Interviewer: The target is a TIGR03089 family protein from Micrococcaceae.

Target sequence: MSTDTNSLSPVEALLSPYRHSTHPWLTWYSLSGERVELSGRVFDNWVAKSANLLDEEFDLAPGDVVGIDMSGHWKSAALALACWHLGAELHCVAPGENPGNVDLFITASPQTLNVDGSVEVLVVPLPSLSMSFDGELPVGATDYASEVRSYADSYFPSPIDTTAVALRHESKMLSFVDLFTQGQSPTGTTLVTTAWPLERLLPAFIGLWSKGTSVVLVEEGVAITEGMLQGERVINTLDQKS

Starting minibinder: VIVRRIDDGDGNWWLFEVSEVEPDDDDDDDDIIRPTVLVLWKNDDGEIDYMIVRPKMPASELPKL

Predicted starting complex, target first:
């Protein structure tokens, strides 16, 4: 495979080795009691559908800025990689925080929305079996759950400028090259919780996935039992640090 | 084992509930037994992909497409 194509499409380089894998890639445990298991094939499918949604619905393009106020979730992971597939910058903010100048805002908490009325909004229902948002959407907002299902499950990325900013939180930023060429990561199935904020989780996921490591993501407050660790074959647990 | 199909209204996405008959146990307030739901869809190649979800809610309250 051409190194120019792979180096200019970092999400493709990360996902393509596992696109046909039926082994767990991401396992999600929610405080509401859900467990969701996504294989490499299925996770790639959701990323592709999400990228096609972002491209076709919002014309998201390299250099655009996507604000996001979500915690770690299998849906926020898929959406983050989809944004990066399109070459967009992801700007992580707290719920209710004004993200500043953004082209699209992705939220699971539309009741706390604090963006200019000209900003496009994508609302993400968190329950994994929801096929649409339960309630009224903000006017003009798009419902991720109802829209994503109809999009193509293959995405063919264009080359991007890997020196561009991929991830921003406050004054900290990582370029695509910084984010996708990280150093040491543990090998073996690794558990992390949403006590880590999204801007910390996402680089950890990329580092782990680049080594072929499956991730177990546990919502903060869920008990991490010996049964869970053994059942998921967890080898490493990432410690929480503020 | 009980399997129940709920579809998306146009036949491209399905929820299949897989449940076992609940035996009598020593714990009447047992939330351990929750249905396993397969979310299936037909991909662009015409094959069936799926993911596995164990929801919090009883199967009768699962969303329908």
């Amino acid at each position: 495979m051409s190194t120019d194509t792979n180096s200019l499409s970092p999400v493709e380089a990360l996902l393509s080795p596992y696109r046909h894998s039926t082994h767990p890639w991401l396992t999600w445990y929610s405080l509401s009691g859900e467990r969701v298991e996504l294989s490499g094939r299925v996770f790639d499918n959701w990323v592709a559908k999400s990228a096609n949604l972002l491209d076709e619905e919002f014309d998201l393009a390299p250099g655009d800025v996507v604000g996001i106020d979500m915690s770690g979730h299998w849906k926020s992971a898929a959406l983050a990689l989809a944004c990066w597939h399109l070459g967009a910058e992801l700007h992580c903010v707290a719920p209710g925080e004004n993200p500043g100048n953004v082209d699209l805002f992705i939220t699971a908490s539309p009741q706390t929305l604090n963006v200019d009325g000209s900003v496009e909004v994508l609302v993400v229902p968190l329950p994994s079996l929801s096929m649409s948002f339960d309630g009224e959407l903000p006017v003009g907002a798009t419902d991720y759950a109802s829209e994503v299902r109809s999009y193509a499950d293959s995405y063919f990325p264009s080359p991007i400028d890997t020196t561009a900013v991929a991830l921003r939180h406050e004054s900290k930023m990582l370029s695509f090259v910084d984010l996708f060429t990280q150093g040491q990561s543990p090998t073996g199935t690794t558990l992390v919780t949403t006590a880590w904020p999204l801007e910390r989780l996402l680089p950890a996921f990329i580092g782990l996935w680049s080594k072929g490591t499956s991730v177990v993501l546990v919502e903060e407050g869920v008990a991490i039992t010996e049964g869970m660790l053994q059942g998921e074959r967890v080898i490493n647990t990432l410690d929480q640090k503020s | 084992v009980i399997v129940r199909r709920i579809d998306d209204g146009d036949g491209n996405w399905w929820l299949f509930e897989v449940s076992e008959v609940e035996p009598d146990d020593d714990d009447d307030d047992d939330d351990i037994i929750r249905p396993t739901v397969l979310v299936l869809w037909k991909n662009d190649d015409g094959e069936i992909d799926y993911m596995i979800v164990r929801p919090k809610m009883p199967a009768s309250e699962l969303p329908k497409l």

Designer: All the effects discussed here, structures and outcomes alike, come from computational predictions of the interface rather than measurements.

Interviewer: What do N12K and R54I do to the starting binder?

Designer: The modelled interface improves, making this the working design. The start has no reliable placement, but now I54, in the binder's fourth strand, packs against target R35 and shares a backbone hydrogen bond with it. Removing an arginine beside another may ease repulsion. K12 makes no lasting contact, though the mutations aren't tested separately.

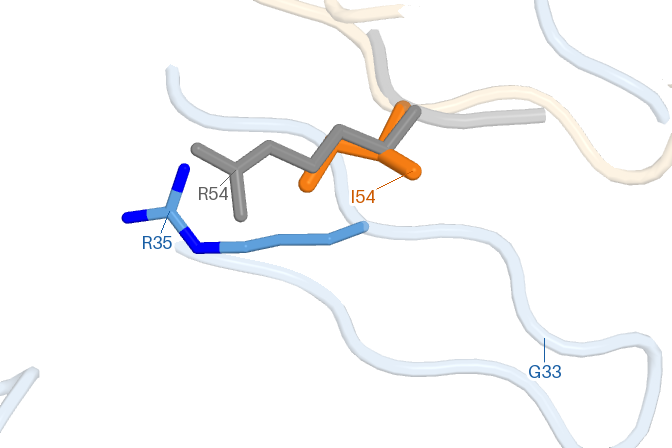
R54I beside target G33 and R35, with the old side chain gray, the new one orange and target residues blue. Dashes in these pictures mark polar contacts in a single prediction; a bond that most other predictions lack is treated as absent in the text.

Interviewer: What about W41M with A59L?

Designer: The modelled interface deteriorates sharply, and the binder can no longer be placed with confidence. Its third-strand W41 rested on target V42, while helical A59 had no steady partner. Methionine may be a poor substitute for that broad ring, but either mutation could be responsible.

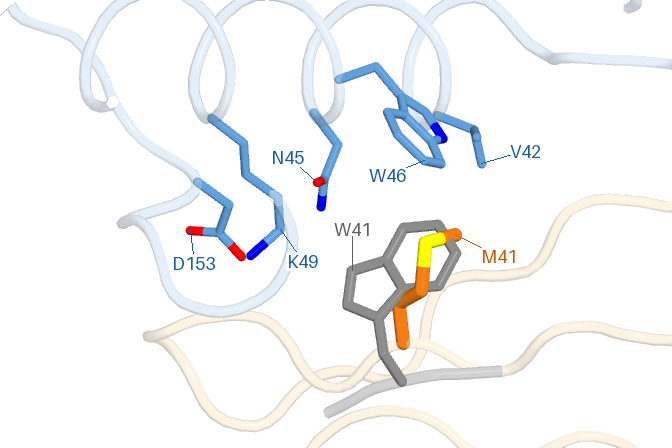
W41M with target V42, N45, W46, K49 and D153.

Interviewer: And D49V with I52Q?

Designer: That is computed to be highly unfavorable, again leaving no dependable pose. In the fourth strand, D49 formed a salt bridge with target R41 and a hydrogen bond with N45, which valine's side chain cannot do. I52 paired with target E37 through the backbone, and glutamine may support that strand less well.

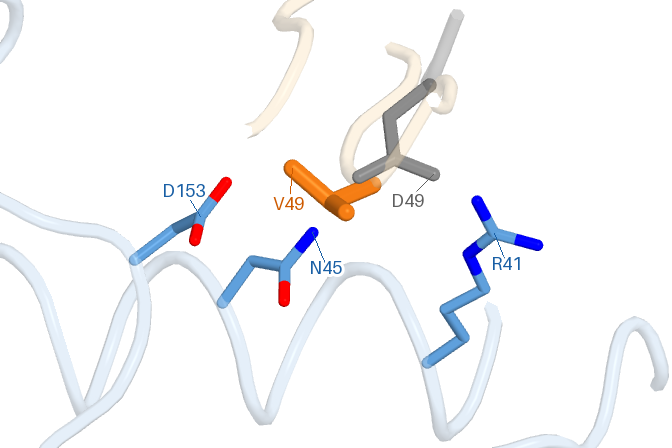
D49V, overlaid on the earlier design's pose, with target R41, N45 and D153.

Interviewer: How do E47Y and V53L fare in that same strand?

Designer: The modelled interface deteriorates greatly, and the placement becomes uncertain. Tyrosine lacks the charge for E47's salt bridge to target R41. V53 nestled against target V36, S128 and L129, where the longer leucine may fit poorly.

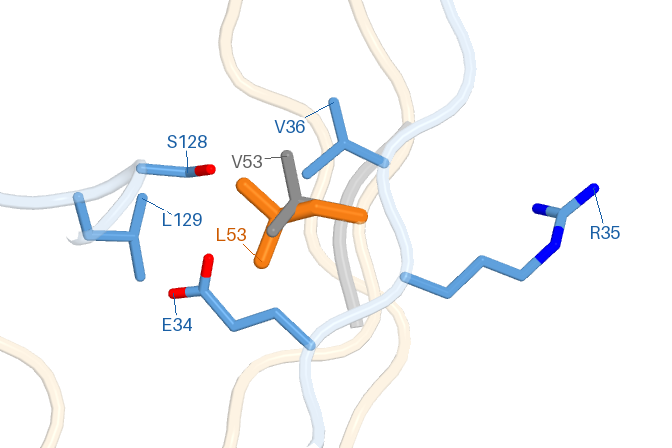
V53L among target E34, R35, V36, S128 and L129.

Interviewer: Suppose the binder takes K56R and A59K.

Designer: The modelled interface improves greatly, and both join the working design. Loop residue 56 trades target S32 and P127 for G33, while K59 has no stable contact. Elsewhere, binder V37 gains packing on target L129 and binder R34 stops packing on G33. These small shifts don't readily explain so large a gain.

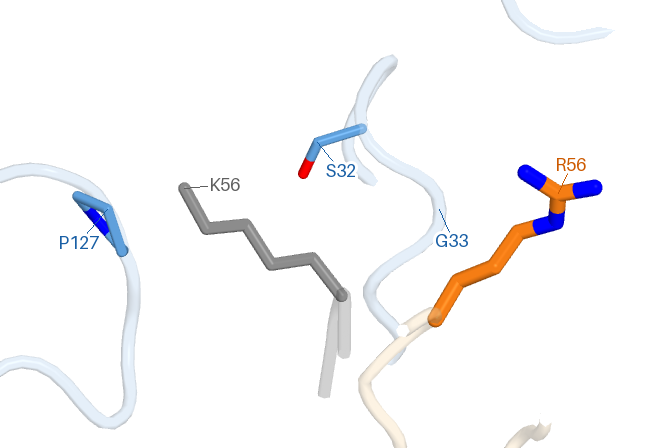
K56R near target S32, G33 and P127.

Interviewer: What comes of D8L and N43R?

Designer: They are computed to be favorable and are carried forward. In the first strand, D8 only grazed target R149, whereas leucine packs on R149 and S150. In the third, N43's glancing contacts give way to arginine lying against target D153, plausibly helped by opposite charges. Binder W41 also replaces D49 as the hydrogen-bond partner of target N45.

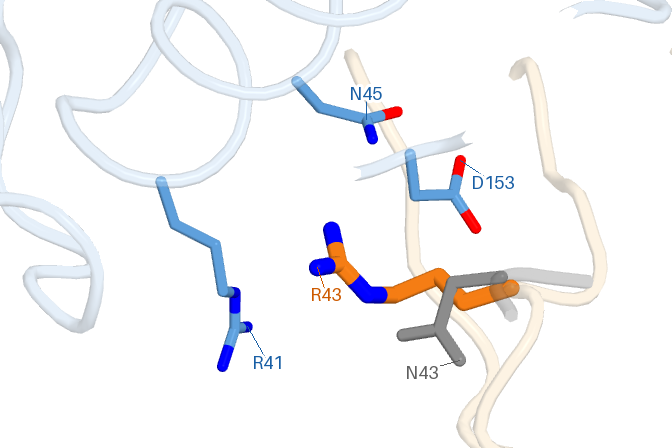
N43R with target R41, N45 and D153.

Interviewer: Where do F16N and P58R lead?

Designer: The modelled interface is about level, so the working design stays. Second-strand F16 packed on target L129 and M131, and asparagine gives that up. Loop position 58 has no steady partner either way. The contacts don't explain why the loss costs so little.

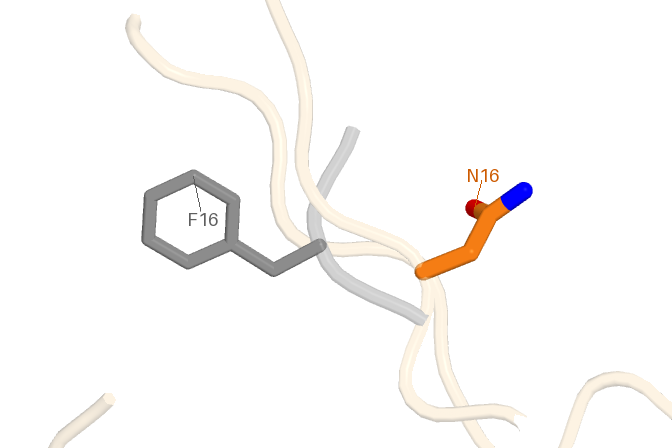
F16N, with the old binder overlaid on the new pose and no target residue close enough to draw.

Interviewer: How about E17V and M51E?

Designer: The modelled interface deteriorates. Second-strand position 17 makes no lasting contact before or after. Fourth-strand M51 packed on target V42, W46 and W74, while glutamate touches L38 and hydrogen-bonds to W46, losing V42 and W74. Putting a charge in this hydrophobic patch is a plausible cost.

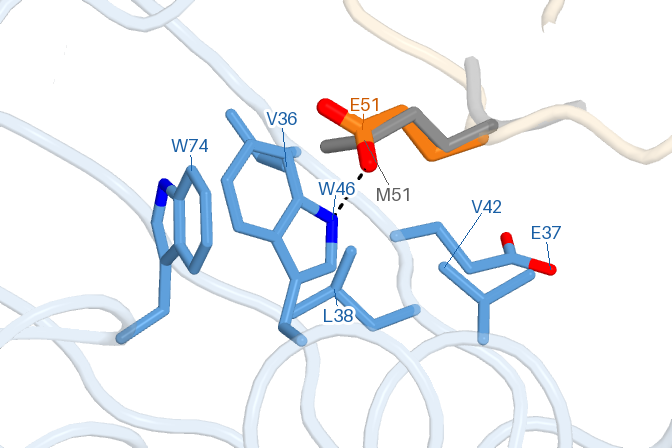
M51E among target V36, E37, L38, V42, W46 and W74.

Interviewer: What happens with K12Q and L65F?

Designer: The pair is computed to be unfavorable. Second-strand Q12 gains packing and a hydrogen bond with target R149, but binder L8 loses its contact there. At the C-terminus, phenylalanine fails to keep L65's packing on target L129. The new hydrogen bond apparently doesn't cover the losses.

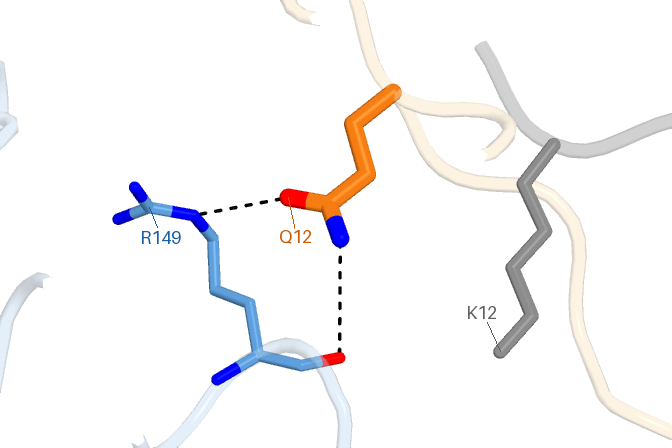
K12Q near target R149, with the old binder overlaid on the new pose.

Interviewer: And D44R together with D49Y?

Designer: The modelled interface deteriorates severely. The pose shifts, and neither new residue holds on to the target. Loop residue D44 had hydrogen bonds with target D153 involving backbone atoms, despite their like charges, and D49 had its salt bridge to target R41. Offering D153 a positive charge doesn't rescue this combination.

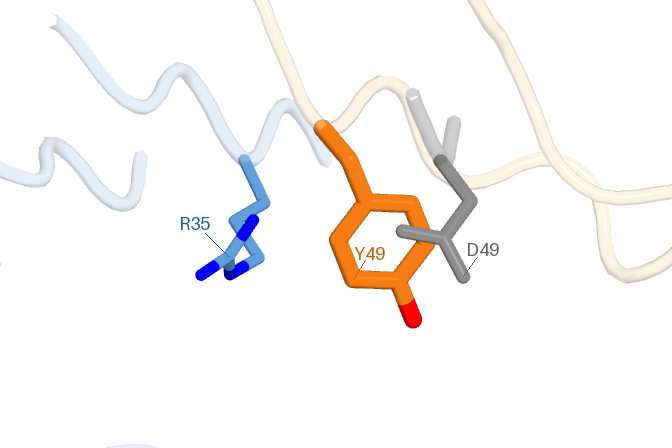
D49Y near target R35, with the old binder overlaid on the new pose.

Interviewer: What follows from L8F and R43A?

Designer: This step is computed to be unfavorable. F8 keeps target R149 but swaps S150 for M131, and alanine is too short to do more than brush target D153. Binder D45 gains a salt bridge to target R41, yet binder M51 comes off V42. Lost packing may be the cost.

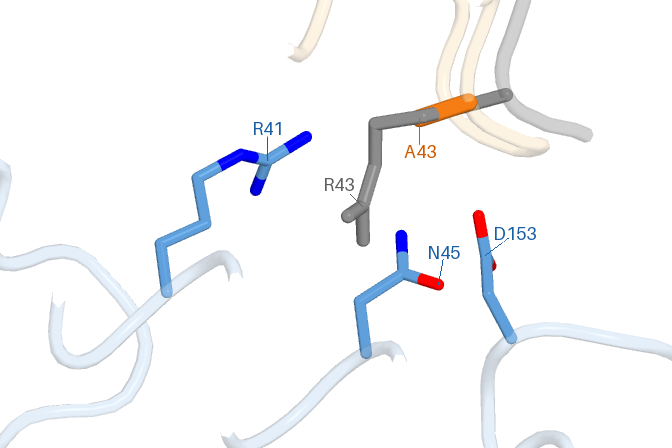
R43A with target R41, N45 and D153.

Interviewer: What if M51E is paired with W14V?

Designer: The modelled interface is essentially unchanged, and neither is kept. Second-strand W14 packed on target W46, K49 and R149 and hydrogen-bonded to R149's backbone, whereas valine touches only M131 and R149. E51 now forms a salt bridge with R149, perhaps using room the tryptophan vacates. That could offset the losses, so the effect of M51E seems to depend on its neighbours.

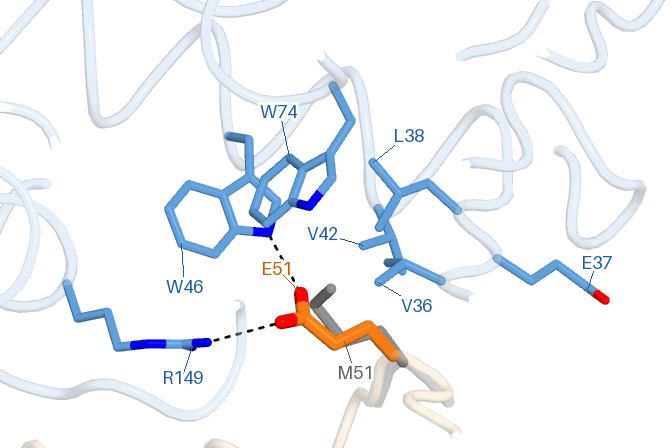
M51E with target V36, E37, L38, V42, W46, W74 and R149.

Interviewer: How does the binder take R43P and R56Q?

Designer: They are computed to be strongly unfavorable, and no trustworthy pose remains. These arginines lay against target D153 and G33, respectively. Proline lacks a backbone NH and may disrupt the third strand, while glutamine removes the charge at 56. Their shares can't be separated.

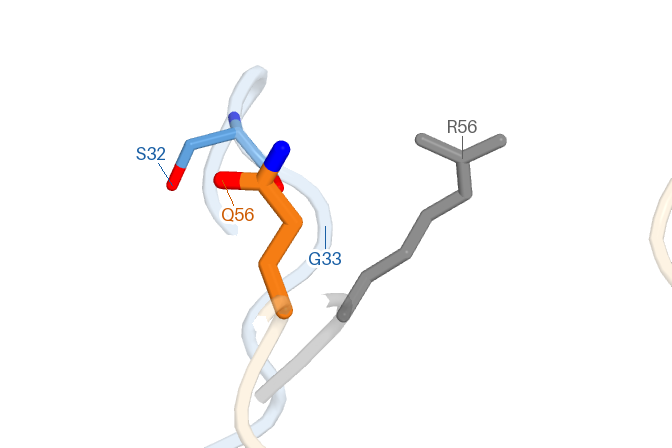
R56Q near target S32 and G33.

Interviewer: What about L8K with V39E?

Designer: The modelled interface deteriorates. Third-strand V39 hardly touched target L129, and glutamate there gains a salt bridge to R149. But K8 leaves target R149 and S150 for M131, possibly repelled by the arginine.

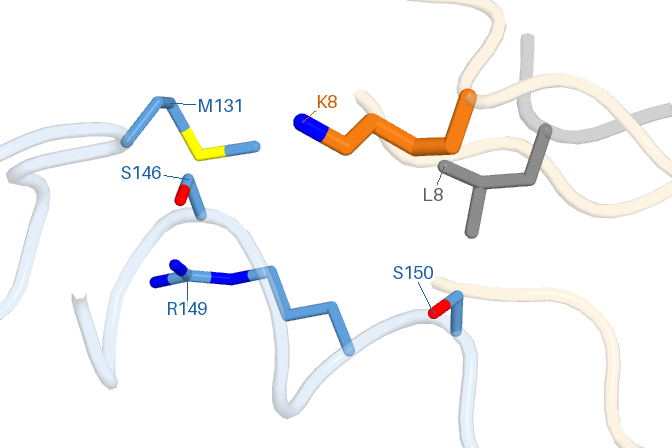
L8K with target M131, S146, R149 and S150.

Interviewer: And R4H with R43D?

Designer: The combination is computed to be unfavorable. First-strand R4 packed on target M131, a contact the shorter histidine loses. D43 puts a negative charge beside target D153, and binder D49 also ends up near it, so repulsion probably contributes.

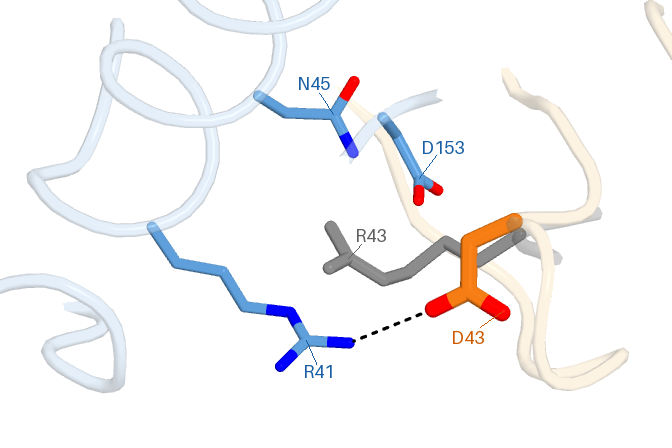
R43D with target R41, N45 and D153.

Interviewer: What is the effect of I6D and Y50I?

Designer: The modelled interface deteriorates markedly. First-strand I6 packed on target M131, and aspartate, poorly suited to a hydrophobic partner, lets go. Fourth-strand position 50 only skims target V42 with either residue. That points toward I6D, although the tyrosine could matter to the binder's own fold.

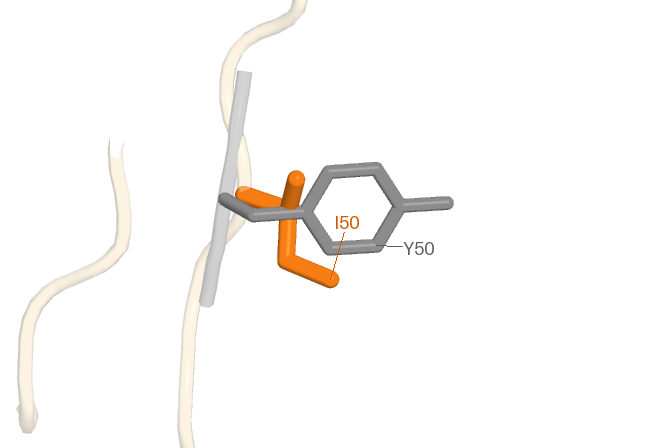
Y50I, with no target residue close enough to draw.

Interviewer: Which design comes out best?

Designer: The working design with D8L, N12K, N43R, R54I, K56R and A59K. Its modelled interface is confidently placed and greatly improved over the start.

Final sequence: VIVRRIDLGDGKWWLFEVSEVEPDDDDDDDDIIRPTVLVLWKRDDGEIDYMIVIPRMPKSELPKL

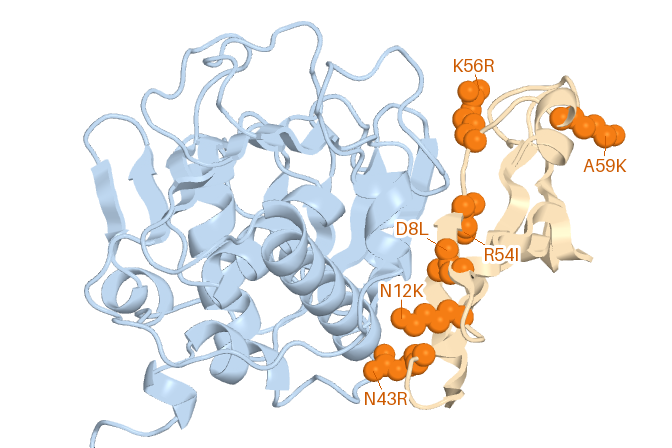
The final complex, with the target pale blue, the binder pale orange and side chains that differ from the start as orange spheres.

Interviewer: So what does this target want from a binder?

Designer: The predictions favor a strand whose backbone, at binder I52 and I54, pairs with target E37 and R35, with compact V53 between them. They favor hydrophobic side chains around it: binder I6 on target M131, L8 on R149 and S150, W41 on V42, M51 on V42, W46 and W74, and L65 on L129. Among charged residues, they favor binder D49 facing target R41, R43 and D44 beside D153, and R56 by G33. Binder F16 and W14 also make contact, but each can be replaced at little cost in the pairing tried.

Since the mutations come in pairs, individual preferences remain inferences. The predictions argue against removing the acids near target R41, placing charges at binder 6 or 8, putting proline or aspartate at 43, and giving up hydrophobic packing just to gain a polar contact.